# Mutations in a nanobody designed against a DUF732 domain-containing protein

A helix-borne tyrosine, with a hydrophobic patch and an arginine nearby, marked the site addressed by a nanobody (VHH) on the DUF732 domain-containing protein of Mycolicibacterium rhodesiae. All structures and binding outcomes described here were computed, not measured.

Target sequence: MVALVAVTAAGTAHADVDPTSYYDDLRSWGDFQVDASNENYFLSLASIVCNMENAGISGSDIGDYIARRESLTNRQGSRIQLSASIYICTQLHPNLLAPGH

Starting nanobody: QVQLVESGGGSVQAGGSLRLSCAASGSTIYLQSMGWFRQAPGKEREGVAALNLGDGRAYYANSVKGRFTVSLDNAKNTVYLQMNSLKPEDTALYYCAADPGPALEVIREKYFYYWGQGTQVTVSA

Modelled complex:
């Protein structure tokens, strides 16, 4: 089974990950327009978040990095980090909700 | 935590070759890309080459295409930069960089999270 791109190069499909709640959560903040044209983009950002979590990087540092990487506001970077961590990364590693700020 | 250590820098005459190495250690299983940057005195740091670790696709700055080759030693998480036909304008401090996301055709600093300390390359006329 090839995991979501958290372990492999971008472009690997993952049948076991359902991103619906992640997209819905991003939309709920009002900071993002998430639709069919950019869903893959937001999913690729979730992959980066999960890889960084697995490497032991704090959530705040991940959010700051995403903001810088994508030329987003710090608020937007934080929202991507949090939404991905809760709704994508937990599908890859169900027991990773323990503290690791 | 990822540490990057460059080696292989030195002095060479124009037309010569050098091979730089970048060894990654620590949480390297989560890296998706590695790359090389350089900074000449008084200039901004610029992307030179980048490599996707999963599929081996490489990207190059136009100024080095055909002369430089980036490659991976799969067993060691070590990326090499083979530099041939060196010119004085290649003189710079060369940095290794790595990222949990993929390499992109435009090689920019903001796409790399981890950085080495640099190794000097000096090309004399």
């Amino acid at each position: 089974m090839v995991a979501l791109v958290a372990v492999t190069a971008a472009g690997t499909a993952h049948a076991d990950v359902d991103p619906t709640s992640y997209y819905d959560d991003l939309r709920s903040w009002g900071d993002f327009q998430v639709d069919a044209s950019n869903e893959n983009y937001f999913l690729s950002l979730a992959s980066i978040v999960c890889n960084m979590e697995n490497a032991g990087i704090s959530g705040s540092d991940i959010g700051d990095y995403i903001a810088r990487r994508e030329s987003l506001t710090n608020r937007q970077g934080s929202r991507i980090q949090l939404s991905a961590s809760i709704y994508i990364c937990t599908q890859l590693h169900p027991n990773l909700l323990a503290p690791g700020h | 935590q990822v540490q990057l250590v460059e080696s292989g820098g030195g002095s060479v005459q124009a037309g010569g070759s050098l091979r730089l190495s970048c060894a990654a250690s620590g949480s390297t299983i989560y890296l998706q890309s590695m790359g090389w940057f350089r900074q000449a005195p008084g200039k901004e740091r610029e992307g030179v080459a980048a490599l996707n670790l999963g599929d081996g696709r490489a990207y190059y700055a136009n100024s080095v295409k055909g002369r430089f080759t980036v490659s991976l030693d799969n067993a060691k998480n070590t990326v090499y930069l083979q530099m041939n036909s060196l010119k004085p304008e290649d003189t710079a401090l060369y940095y290794c960089a790595a990222d949990p996301g993929p390499a992109l055709e435009v090689i920019r600093e903001k796409y790399f999270y981890y950085w080495g300390q640099g190794t000097q390359v000096t090309v004399s006329a």

In the starting model, CDR3 of the nanobody contacted that tyrosine, Y65, along with target residues including M52, I57 and R69. CDR1 lay against target N51, N54 and A55. Each variant was built from and compared with the working design, the best obtained up to that point. Numbering is sequential along each chain.

(1) P102→L replaced a CDR3 proline that rested on target A10. The variant came out ahead in the prediction and became the working design. The leucine only grazed target R69, but the backbone of binder Y113 gained a hydrogen bond to target Y65. Removing the rigid proline may have let the loop settle differently.

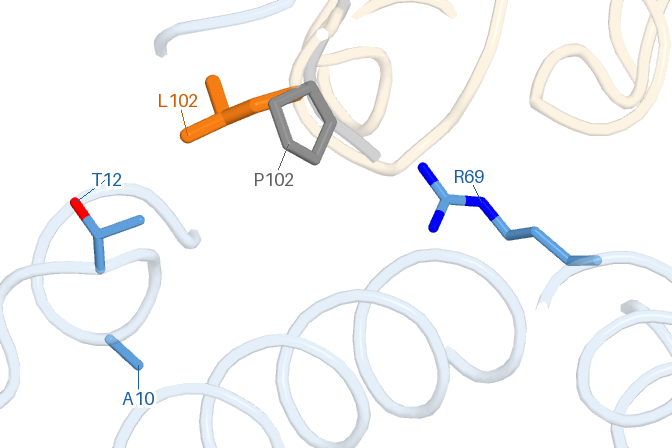
P102→L with target A10, T12 and R69, showing the old side chain in gray, the new one in orange and target residues in blue. Each close-up shows one of several predicted models, with close polar atoms joined by dashes; the text counts only contacts that most of the models share.

(2) Y114→M changed a CDR3 tyrosine in marginal contact with target A55 and I57. Predicted affinity was much lower. Methionine brushed only I57, the nanobody shifted, and the bond from its Y113 backbone to target Y65 disappeared. The ring may have supported the loop more than its sparse target contacts suggested.

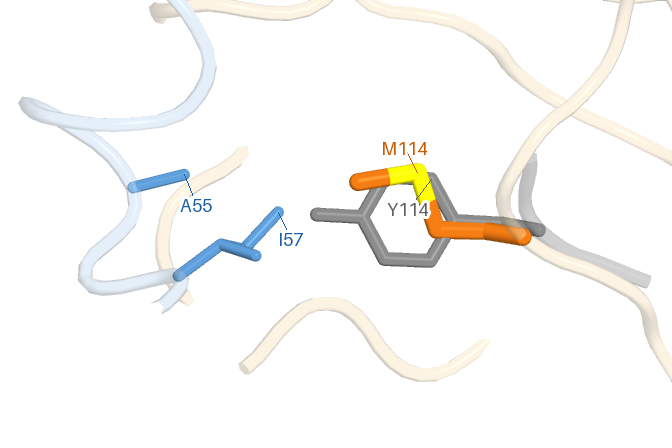
Y114→M beside target A55 and I57.

(3) I29→Y enlarged a CDR1 residue that lightly touched the target's N-terminal stretch, A3 to A6. This variant was expected to be a weaker binder. Tyrosine just reached target T8, and binder Y113 lost its backbone bond to target Y65 as the pose changed, perhaps to accommodate the ring.

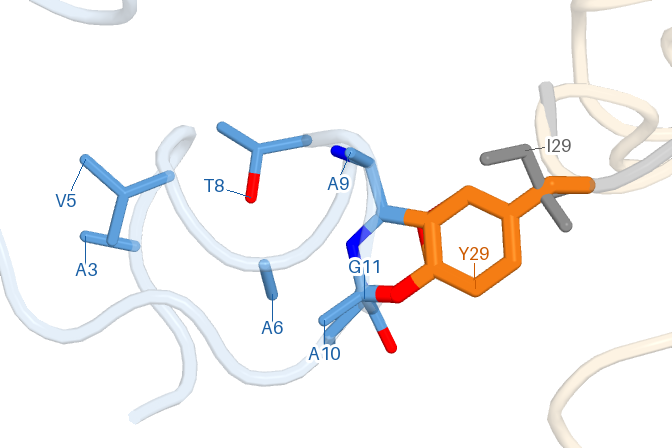
I29→Y near target A3, V5, A6 and T8 to G11.

(4) I29→S put a small polar residue in place of the same isoleucine bordering target A3 to A6. It came out behind in the prediction. Serine made no lasting contact, the nanobody moved, and its F112 and Y113 both lost backbone bonds to target Y65. Excess bulk therefore seemed not to be the only liability here.

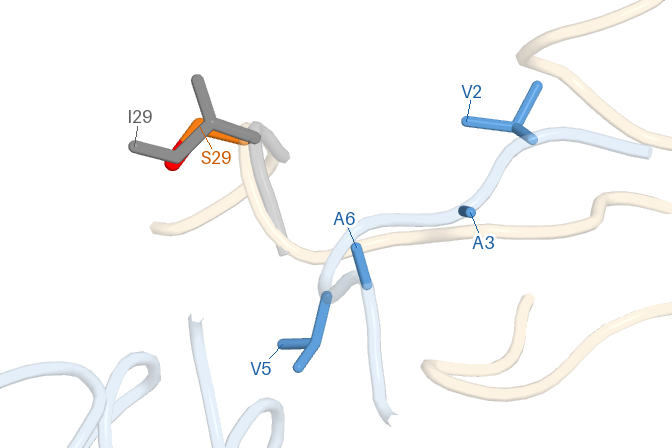
I29→S with target V2, A3, V5 and A6.

(5) I29→N exchanged that lightly engaged isoleucine for an amide of similar size. Predicted affinity was lower. Asparagine found no steady partner, and the altered pose lacked the backbone hydrogen bond between framework Q1 and target A55. Since all three replacements moved the nanobody, isoleucine's branched hydrophobic shape probably helped to position CDR1.

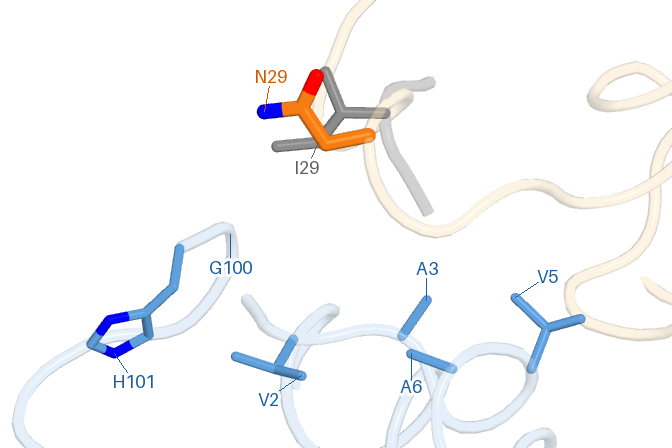
I29→N with target V2, A3, V5, A6, G100 and H101.

(6) F112→R introduced a positive charge at a CDR3 position whose backbone hydrogen-bonded to target Y65. The variant fell far behind in the prediction and could not be placed reliably on the target. Arginine offers the same backbone groups, so the phenyl ring may have been what held them in position.

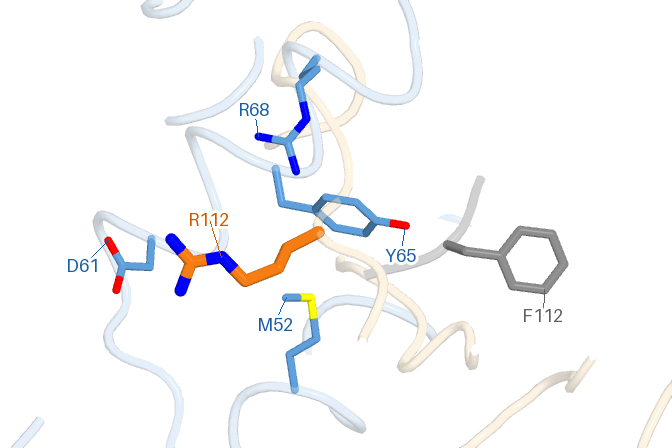
F112→R overlaid on the working design's pose, with target M52, D61, Y65 and R68.

(7) L102→N made polar the CDR3 leucine that grazed target R69. Predicted affinity was essentially unchanged, and leucine was kept. Asparagine made the same faint contact, consistent with the earlier gain arising from removal of proline rather than from leucine's hydrophobicity.

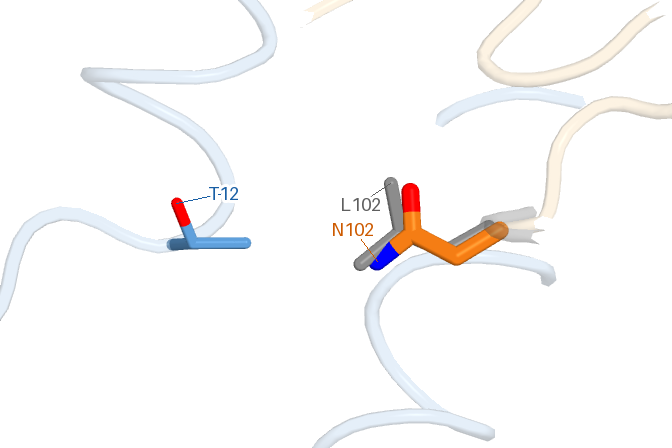
L102→N near target T12.

(8) Y111→W enlarged a CDR3 aromatic that lay against target R69 and bonded through its backbone to target Y65. The result was expected to be a much weaker binder. Tryptophan retained both interactions, so the contacts did not explain the loss.

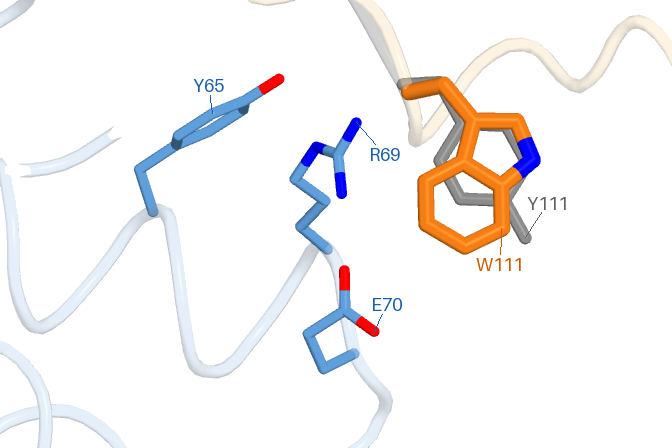
Y111→W with target Y65, R69 and E70.

(9) F112→E placed a negative charge on the CDR3 residue whose backbone bonded to target Y65. Predicted affinity was far lower, and no dependable binding pose emerged. With both charges poorly tolerated, loss of the hydrophobic ring was a likelier cause than the sign of the charge.

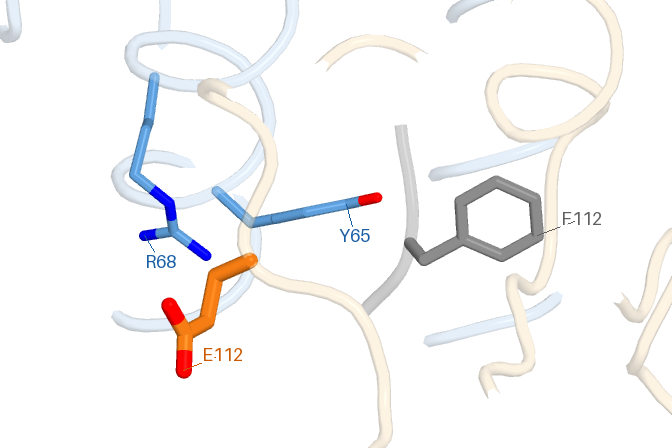
F112→E superimposed on the working design's pose, with target Y65 and R68.

(10) Y30→H shrank the CDR1 ring that covered target N51, N54 and A55. The prediction put this variant behind. Histidine kept only the N51 contact, suggesting that tyrosine's larger ring was needed to span this turn of the helix.

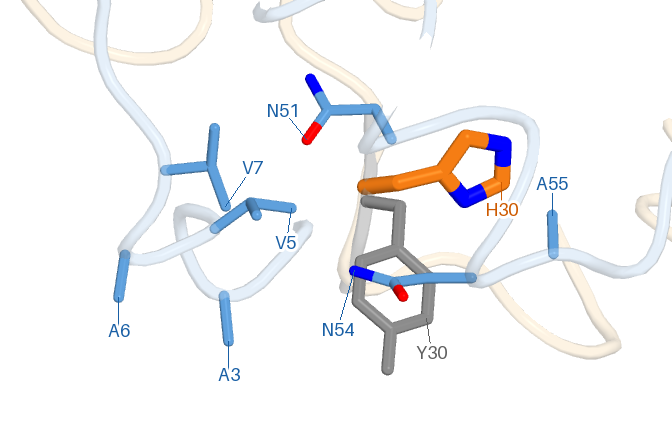
Y30→H among target residues including N51, N54 and A55.

(11) Y113→R replaced a CDR3 tyrosine that nestled against target M52, I57 and Y65 and made a backbone bond to Y65. The variant was expected to bind far more weakly, and its position on the target was uncertain. A flexible, charged side chain was probably a poor match for this largely nonpolar patch.

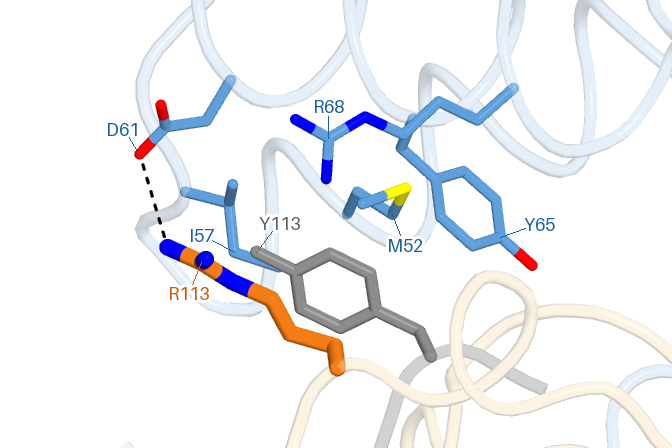
Y113→R laid onto the working design's pose, with target M52, I57, D61, Y65 and R68.

(12) P100→F altered a CDR3 proline that contacted target N51 and M52, its backbone hydrogen-bonded to N51. Predicted affinity was higher, and this variant became the working design. Phenylalanine preserved those interactions and also reached target A55 and I57. The nanobody shifted, and its Q1 and S27 gave up their interactions with A55, but fuller coverage of the hydrophobic patch apparently outweighed those losses.

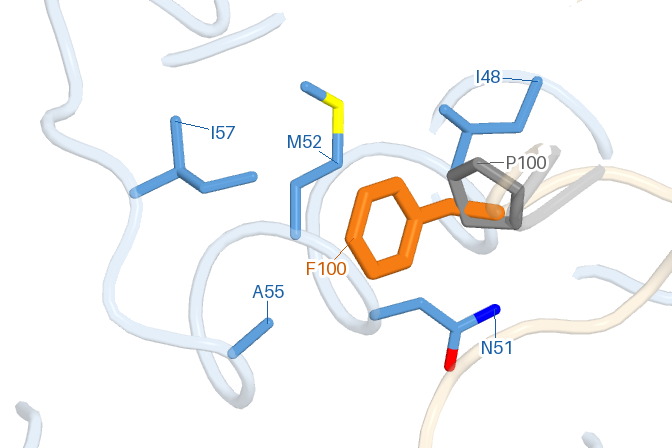
P100→F with target I48, N51, M52, A55 and I57.

(13) Q32→A truncated a CDR1 glutamine that by then only skimmed target N51. The variant came out about level in the prediction and was not carried forward. Alanine had no persistent contact, implying that the glutamine contributed little in this pose.

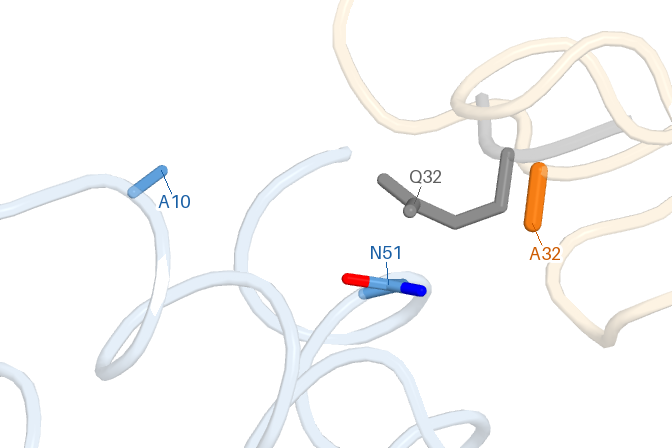
Q32→A near target A10 and N51.

(14) D99→K reversed the charge of a CDR3 aspartate that formed a salt bridge with target R69 and both touched and hydrogen-bonded to target Y65. It came out far behind in the prediction, with no trustworthy model of the complex. Lysine presumably turned attraction to R69 into repulsion.

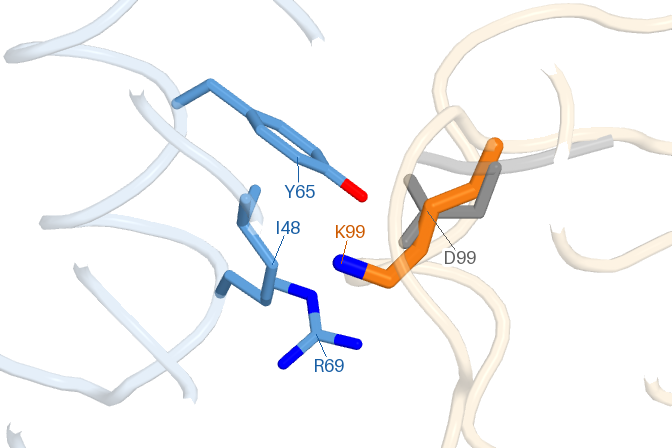
D99→K overlaid on the working design's pose, with target I48, Y65 and R69.

(15) D99→Y substituted a neutral aromatic for the same partner of target Y65 and R69. A weaker binder was predicted. In a shifted pose, tyrosine met target I48 and hydrogen-bonded to R69, while binder K110 gained a bond to the R69 backbone. These additions seemingly could not offset losing the salt bridge and the backbone bond from binder Y113 to target Y65.

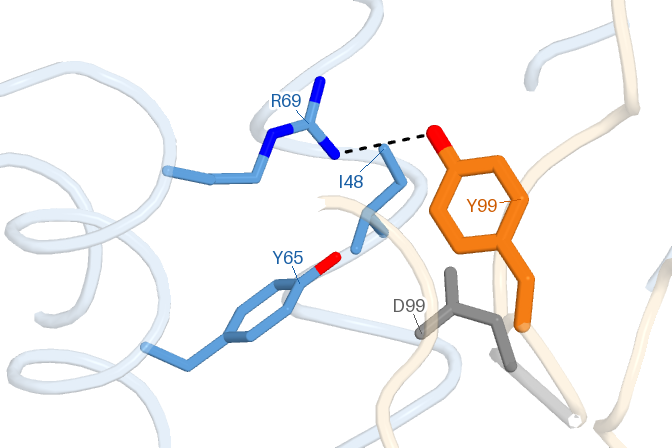
D99→Y beside target I48, Y65 and R69.

(16) L102→I moved the branch point of the CDR3 leucine, which now rested on target V5. Predicted affinity stayed about the same, so leucine was retained. Isoleucine leaned on target A6 instead, apparently an even trade of small nonpolar contacts.

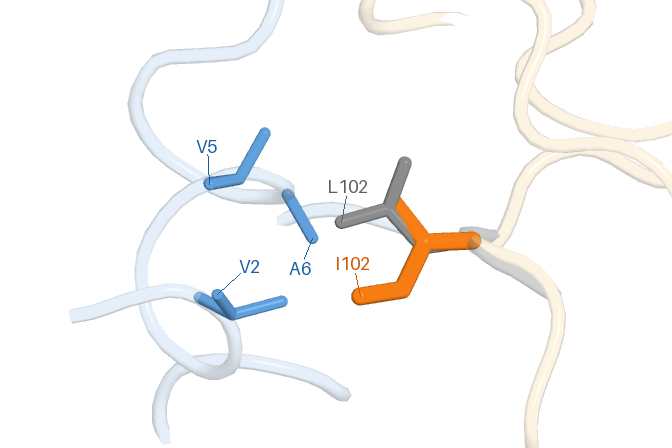
L102→I with target V2, V5 and A6.

The best design overall was P100→F/P102→L. It came out far ahead of the starting nanobody in the prediction, and its interface was modelled with confidence.

Final nanobody: QVQLVESGGGSVQAGGSLRLSCAASGSTIYLQSMGWFRQAPGKEREGVAALNLGDGRAYYANSVKGRFTVSLDNAKNTVYLQMNSLKPEDTALYYCAADFGLALEVIREKYFYYWGQGTQVTVSA

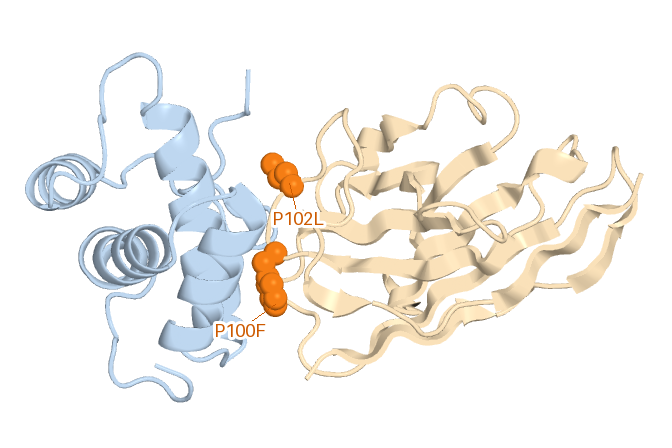
The final complex, with the target in pale blue, the nanobody in pale orange and the side chains changed by P100→F/P102→L as orange spheres.

The predictions favored an interface carried mainly by CDR3, with aromatic rings at binder positions 100 and 113 covering target M52 and I57, and an aspartate at 99 engaging target Y65 and R69. They also favored tyrosines at binder position 30, across target N51, N54 and A55, and at 111, which joined binder K110 against target R69. Binder I29, F112 and Y114 were best retained despite modest direct contacts, possibly because they shaped the loops. Position 102 accepted leucine, asparagine or isoleucine, and position 32 tolerated alanine. The choices to avoid were proline at 100 or 102, charge at 112, arginine at 113, tryptophan at 111, methionine at 114 and loss of the acid at 99.